What makes a small helical protein fit the strands of a DUF4424 domain?

The target is a DUF4424 domain-containing protein from Ignavibacteria, and the binder is a minibinder of 63 residues.

Target sequence: MKGLLNIIFLFQIALSNNTILPQPLLFSKEAIEIKIYDGYTIVNGDYTFKNKNKNELTRALFYPFPVNLSSSYPDSIFVFEQDIKAMPFTRSSTGIHFSIKVLPDSETTIKVSYRQKLTSEEMKYILTSTQSWKQPLEKAEYKILLTKKFELTNLSLKPDKKDSNSTYNIYYITKENFMPETDLIVKWARRGK

Starting binder sequence: NKEKEKELYKLFEELAEEINEKYIEEHKDEKGEEYDKNFKEFSDIVFDILREIYFEVLDEIRA

The predicted pose of the binder on its target:
């Protein structure tokens, strides 16, 4: 009987202490630029992570690429911390792996940039990987630059603003408190066809 | 040639880091939101220019 009461008491202590568990690293913001050319796309992403803990956090990240029959594995990939330091990464068949450190009570921004060859008039940017973070993005910005030889035929997220210059038609998407449920899909056709 | 591609990639990384570090040194007495905005604009332009050169040379190496 005494042994059972001690077990129940220790279980009660463990339950009462669960509210002091450290907070996870937060994926708080992304700003993505997608340039679409004839036969390839260039993606440039800035990703902000917050550490609300009193201790430094290190986290291994997987960055997925949308590799399929019409979209090749990227033929160039750059990863920079805070726009200054190139970061080491390793390749897999579907993406890259790298680690980030975030100082206590601070944030860091990582740049990932890649070029992807395309054999169809469609591209994807993977958004649904955000779901693994369990928290919505505080802010997300998407800027799609489509060369003027093309006309947009489908965009899976509704643009807030449109613009143009001599080279591009430009589509802007801004989201707050955003949990993506689908990936970003862009489809186009050659103008005058 | 994979060896030439690795050299080009390393050169891109080294140039990007060196140019951005030089900006930081030249503006070492500046701080705040205005500085952060100006550095971001500068570093994005540098990255875009170097990336265009990188792709042109890469495509020639692979041709």
């Amino acid at each position: 009987m005494k042994g059972l009461l001690n077990i129940i008491f220790l279980f009660q202590i463990a339950l009462s202490n669960n509210t002091i568990l450290p907070q996870p690293l937060l994926f708080s913001k992304e700003a993505i630029e997608i340039k679409i050319y004839d036969g390839y796309t260039i993606v440039n992403g800035d990703y902000t992570f917050k550490n609300k803990n009193k201790n430094e956090l290190t986290r291994a990240l997987f960055y997925p690429f949308p590799v399929n029959l019409s979209s090749s594995y990227p033929d160039s990939i750059f990863v920079f911390e805070q726009d200054i330091k190139a970061m080491p990464f390793t390749r897999s068949s579907t993406g890259i792996h790298f680690s980030i450190k975030v100082l206590p009570d601070s944030e860091t921004t990582i740049k990932v940039s890649y070029r992807q060859k395309l054999t169809s008039e469609e591209m994807k940017y993977i958004l649904t990987s955000t779901q693994s973070w369990k928290q919505p993005l505080e802010k997300a910005e998407y800027k799609i630059l489509l060369t003027k030889k093309f006309e947009l035929t489908n965009l899976s997220l509704k643009p807030d603003k449109k613009d143009s210059n001599s080279t591009y038609n430009i589509y802007y998407i801004t989201k707050e408190n955003f949990m993506p449920e689908t990936d970003l899909i862009v489809k186009w056709a050659r103008r005058g066809k | 040639n994979k060896e030439k591609e690795k050299e080009l990639y390393k050169l891109f990384e080294e140039l990007a880091e060196e140019i951005n570090e030089k900006y930081i040194e030249e503006h070492k007495d500046e701080k705040g939101e205005e500085y952060d905005k100006n550095f971001k604009e500068f570093s994005d332009i540098v990255f875009d220019i170097l990336r265009e050169i990188y792709f042109e040379v890469l495509d020639e190496i692979r041709a």

Every structure and every outcome below comes from computation: complexes were modelled and binding was judged from those models, with nothing measured in a lab.

Does the D44S variant still hold onto the target as well as before? No, it is predicted to hold on less well than the starting design. D44 sits on the binder's second helix, where it forms a salt bridge with the target's K111 but also lies near two target acids, D46 and D83. S44 keeps a hydrogen bond to K111 and packs against N44 of the target. Nearby, the binder's K40 loses its salt bridge with D46. The likely reason for the decline is that an uncharged serine cannot replace the charge pairing with K111. The starting design remains the best so far.

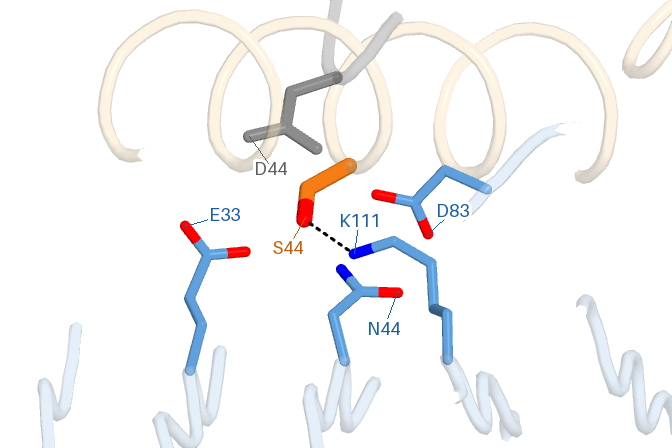
D44S on the binder, with the old side chain in gray, the new one in orange and the target's E33, N44, D83 and K111 in blue. The close-ups each come from a single predicted structure, whose polar contacts are dashed; only those that persist from model to model count as bonds in the text.

If we make D59N, do we lose affinity? Yes, predicted affinity falls a long way. D59 lies near the end of the second helix and forms a salt bridge with the target's R115. Asparagine is similar in size but carries no charge, and the model no longer places this variant reliably on the target. Losing the negative charge opposite R115 probably matters here. The edit is dropped.

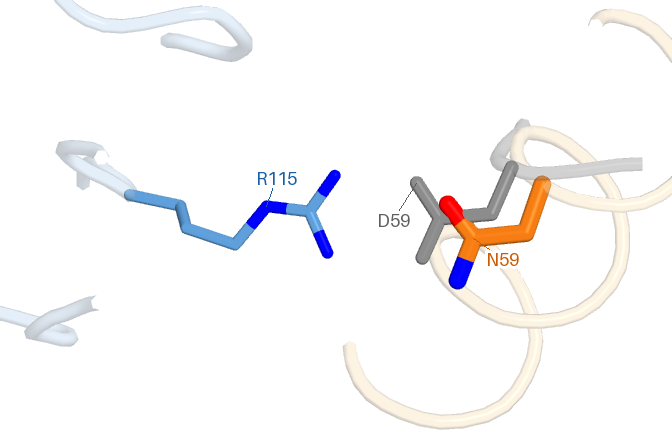
D59N laid onto the earlier design's pose, with the target's R115.

What is the expected binding outcome of Y9V? Probably unchanged binding. Y9, on the first helix, packs on the target's I77 and F78, and its side chain hydrogen-bonds to the backbone of I77. V9 gives up nearly all of that, keeping only a faint touch on F78. In the model, the binder's E13 now packs on F78 and K40 on D83, which may make up for the loss. With no predicted gain, Y9 stays.

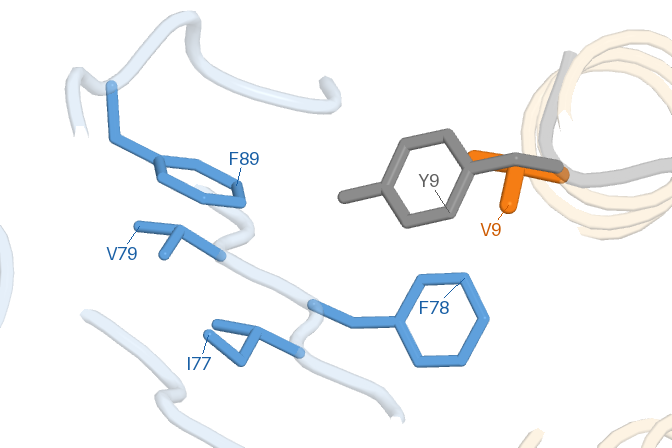
Y9V on the binder, with the target's I77, F78, V79 and F89.

Would N20S/F47N disrupt binding to the target? Yes, binding is predicted to be badly disrupted. N20, on the first helix, hydrogen-bonds through its side chain to the backbone of the target's D83. F47, on the second, packs on F78, F80, K111 and S113. With both changed, the model finds no dependable placement for the binder. Swapping a large aromatic ring for a small polar group probably costs a good deal of packing, but the two edits came together, so their shares can't be separated. Neither is kept.

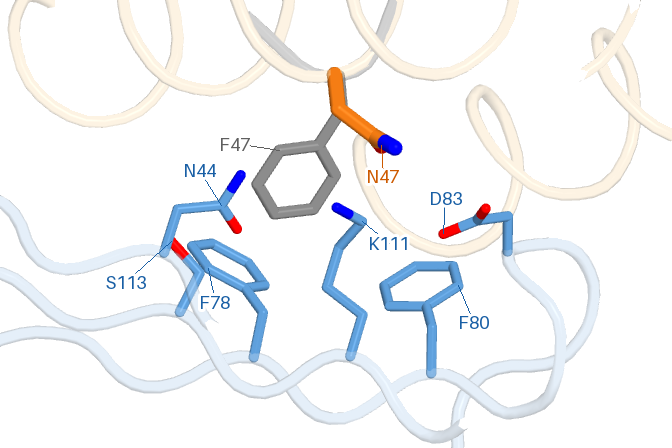
F47N laid onto the earlier design's pose, with the target's N44, F78, F80, D83, K111 and S113.

Does the E17L variant still hold onto the target as well as before? No, the prediction is that it holds on less well. E17 is on the first helix, packing on the target's K85 while its side chain hydrogen-bonds to the backbone of A86. L17 turns to I84 instead, a greasy partner for a greasy side chain. That new contact apparently doesn't repay the lost hydrogen bond, which leucine's side chain cannot form. E17 stays in the best design so far.

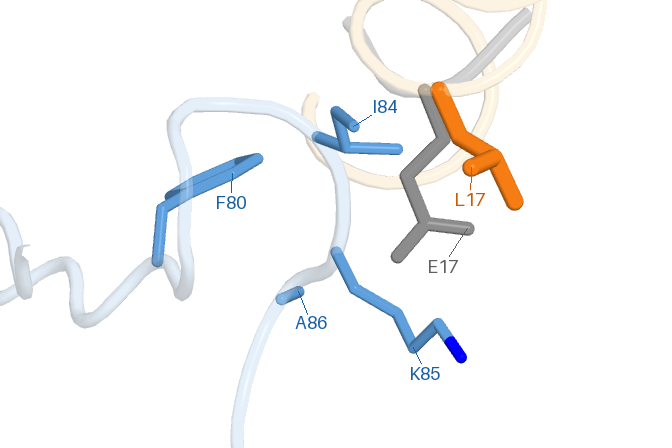
E17L on the binder, with the target's F80, I84, K85 and A86.

If we make R62Q, do we lose affinity? Yes, affinity is predicted to fall. R62, close to the end of the second helix, has a salt bridge with the target's D75 and a hydrogen bond to that residue's backbone, though it also sits near the positive R115. Q62 hydrogen-bonds to K117 instead. The binder's D59 now lies close to D75, acid beside acid. Losing a positive charge next to D75 is a plausible cause. R62 is retained.

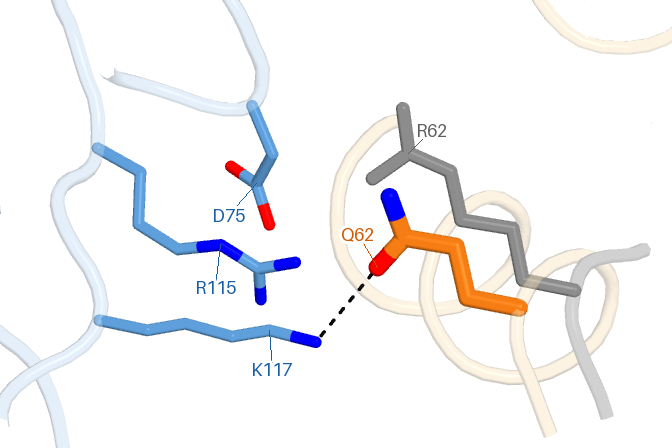
R62Q on the binder, with the target's D75, R115 and K117.

What is the expected binding outcome of E13I? Probably improved binding. E13 faces the target from the first helix, but in the starting design it packs only on A86. I13 packs on F78, F80 and A86. Two contacts elsewhere disappear: Y9 no longer packs on I77, and R62 loses its hydrogen bond to the backbone of D75. The gain probably comes from putting a greasy side chain, rather than a charged one, against two aromatic rings. E13I is carried forward, and the best design so far now has I13.

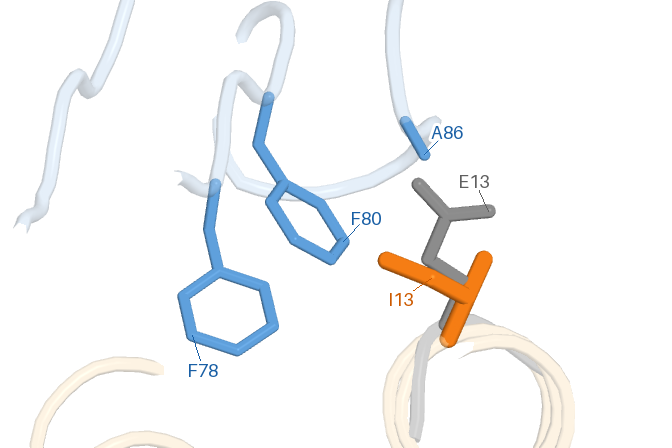
E13I on the binder, with the target's F78, F80 and A86.

Would Y54R disrupt binding to the target? Yes, the prediction is a severe disruption. Y54 sits on the second helix, where it packs on the target's S76 and F78 and hydrogen-bonds to S76. With arginine there, the model can't settle on a trustworthy placement. Arginine is long enough to reach, but it is charged and has no aromatic ring to lay against F78, which may be why it fails. Y54 stays.

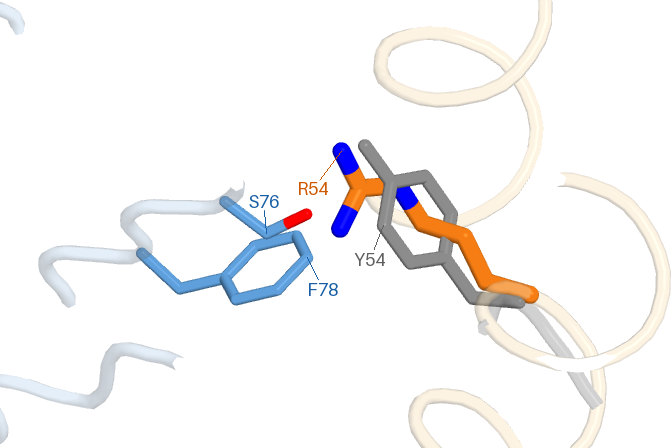
Y54R laid onto the earlier design's pose, with the target's S76 and F78.

Does the R51Q variant still hold onto the target as well as before? Yes, and even better, according to the prediction. R51, in the middle of the second helix, packs on the target's I42 and hydrogen-bonds to N44 and S113, but its positive charge lies close to K35. Q51 keeps both hydrogen bonds and gives up the packing on I42. Removing a repulsion between two positive charges is the likely benefit. R51Q joins E13I in the best design so far.

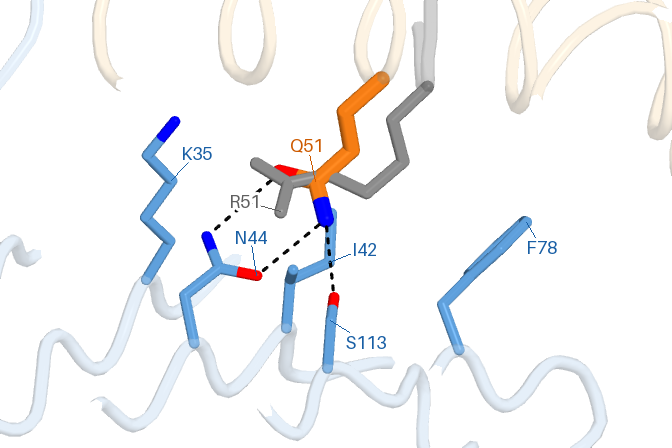
R51Q on the binder, with the target's K35, I42, N44, F78 and S113.

If we make E17K, do we lose affinity? No, predicted affinity is about the same. This returns to the first-helix position where leucine was tried earlier. Like leucine, K17 packs on I84 and loses both the contact with K85 and the hydrogen bond to the backbone of A86. Small gains appear around it, including Y9 on I77 and F39 on D83. Why lysine is tolerated when leucine was not is unclear from the contacts, and the two were tested in different versions of the binder. E17 stays.

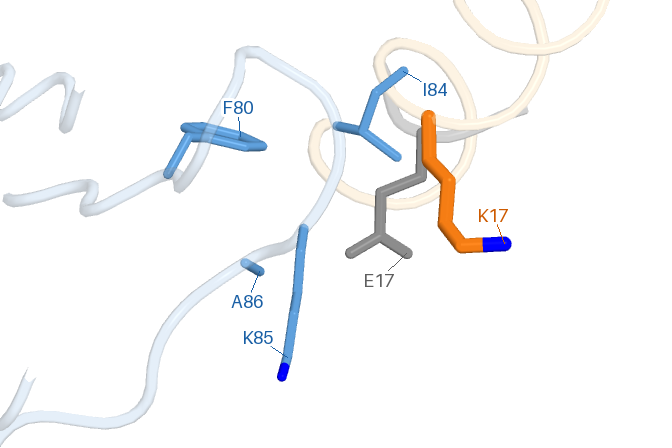
E17K on the binder, with the target's F80, I84, K85 and A86.

What is the expected binding outcome of R62N? Probably unchanged binding. In the best design so far, R62 has a salt bridge with the target's D75 but also sits near two positive residues, R115 and K117. N62 makes no lasting contact with the target at all. One reading is that losing the attraction and losing the repulsion roughly cancel out. Glutamine did worse here, but in the starting design, where R62 had an extra hydrogen bond to lose. R62 is kept.

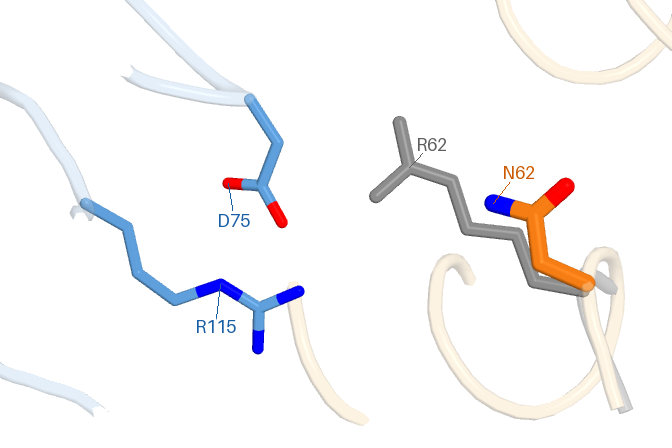
R62N on the binder, with the target's D75 and R115.

Would I13V/F55L disrupt binding to the target? No, binding looks undisturbed in the prediction. V13, on the first helix, packs on the target's F78 and A86 just as I13 does. On the second helix, F55 packs on I42, S76 and R115, and L55 keeps I42 and R115. Both edits swap one greasy side chain for a smaller one, which probably explains the small effect, though the pair can't show what each does alone. Neither is carried forward.

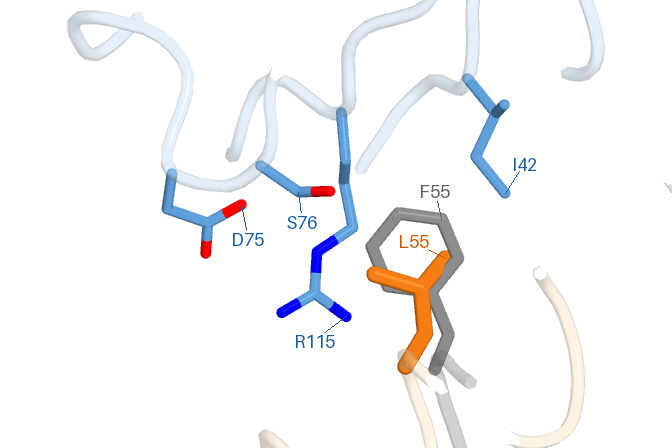
F55L on the binder, with the target's I42, D75, S76 and R115.

Does the L58E variant still hold onto the target as well as before? No, it is predicted to hold on far less well. L58 sits on the second helix and only grazes the target's S76 and R115. E58 looks busier, with a salt bridge to R115 and a hydrogen bond to S76, but it also brings a negative charge close to D75. That repulsion may hurt, yet the contacts don't account for so large a drop. L58 stays.

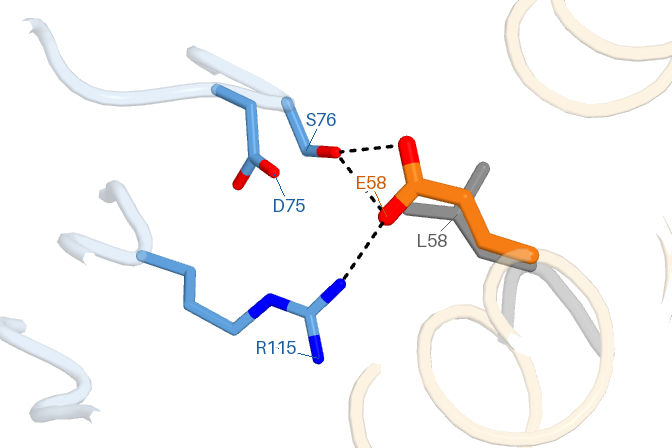
L58E on the binder, with the target's D75, S76 and R115.

If we make A16V/S43A, do we lose affinity? No, the prediction is that we gain it. A16, on the first helix, packs on the target's F80, and V16 does the same with a larger greasy side chain. S43, on the second helix, packs on D83 and hydrogen-bonds to it; A43 keeps only the packing. Y9 now packs on I77 and F39 on D83. The extra bulk against F80 may help, but the edits were made together, so neither can claim the gain. Both are carried forward.

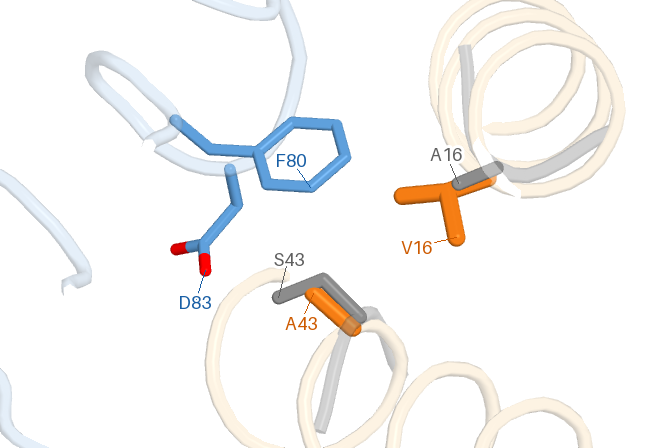
A16V and S43A on the binder, with the target's F80 and D83.

What is the expected binding outcome of A43W? Probably diminished binding. A43 is small and packs on the target's D83. W43 leaves D83 for I84, and its neighbors shift too: F12 loses F80, I24 loses I84, and F39 loses D83. A side chain this large probably crowds out contacts that were already in place. A43 stays.

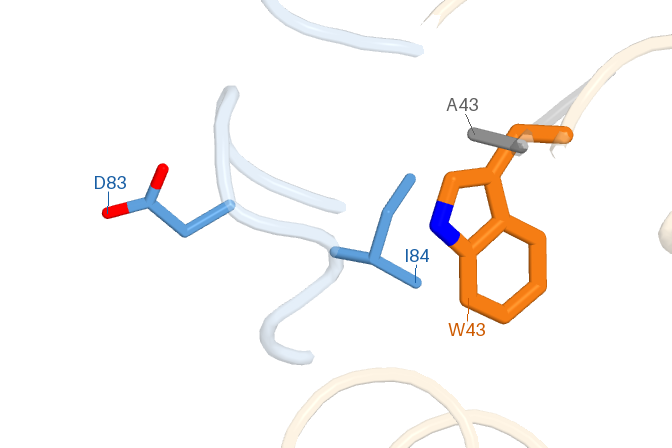
A43W on the binder, with the target's D83 and I84.

The overall best is therefore the design carrying E13I, R51Q, A16V and S43A, predicted to bind far better than the starting one.

Final binder sequence: NKEKEKELYKLFIELVEEINEKYIEEHKDEKGEEYDKNFKEFADIVFDILQEIYFEVLDEIRA

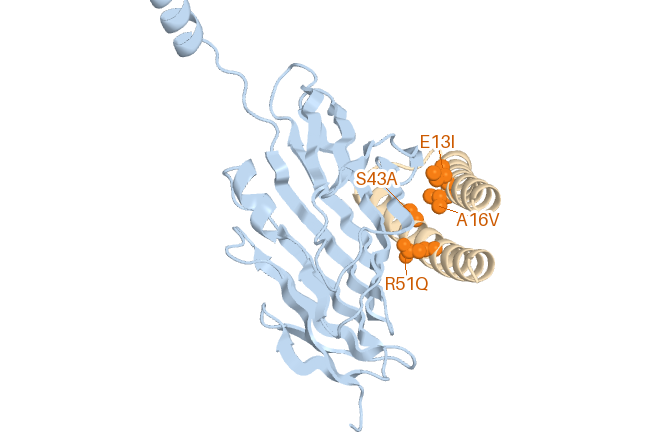
The whole final complex, with the target in pale blue, the binder in pale orange and the side chains that differ from the start as orange spheres.

What does this target want from a binder? The predictions favor two helices that lay greasy and aromatic side chains over F78 and F80, with charges matched around the edge. On the first helix, position 13 wants a greasy side chain: isoleucine beat glutamate, and valine looked similar, though it was tried alongside another edit. Valine at 16 suits F80, with the doubt that it arrived together with S43A. Position 9 tolerates change, and 17 accepts glutamate or lysine better than leucine.

On the second helix, Y54 looks hard to replace with a charged residue, and F47 is probably important too, though it was only tested together with N20. Acids at 44 and 59 suit K111 and R115. Position 51 does better with a neutral, hydrogen-bonding glutamine than with a positive charge near K35. Position 62 is less settled, since its arginine gains from D75 but sits close to R115. Position 43 should stay small.

The main things to avoid are polar swaps where aromatic rings pack, positive charge beside K35, and bulk at 43. A new salt bridge is no guarantee either: L58E gained one and was still predicted to bind far worse.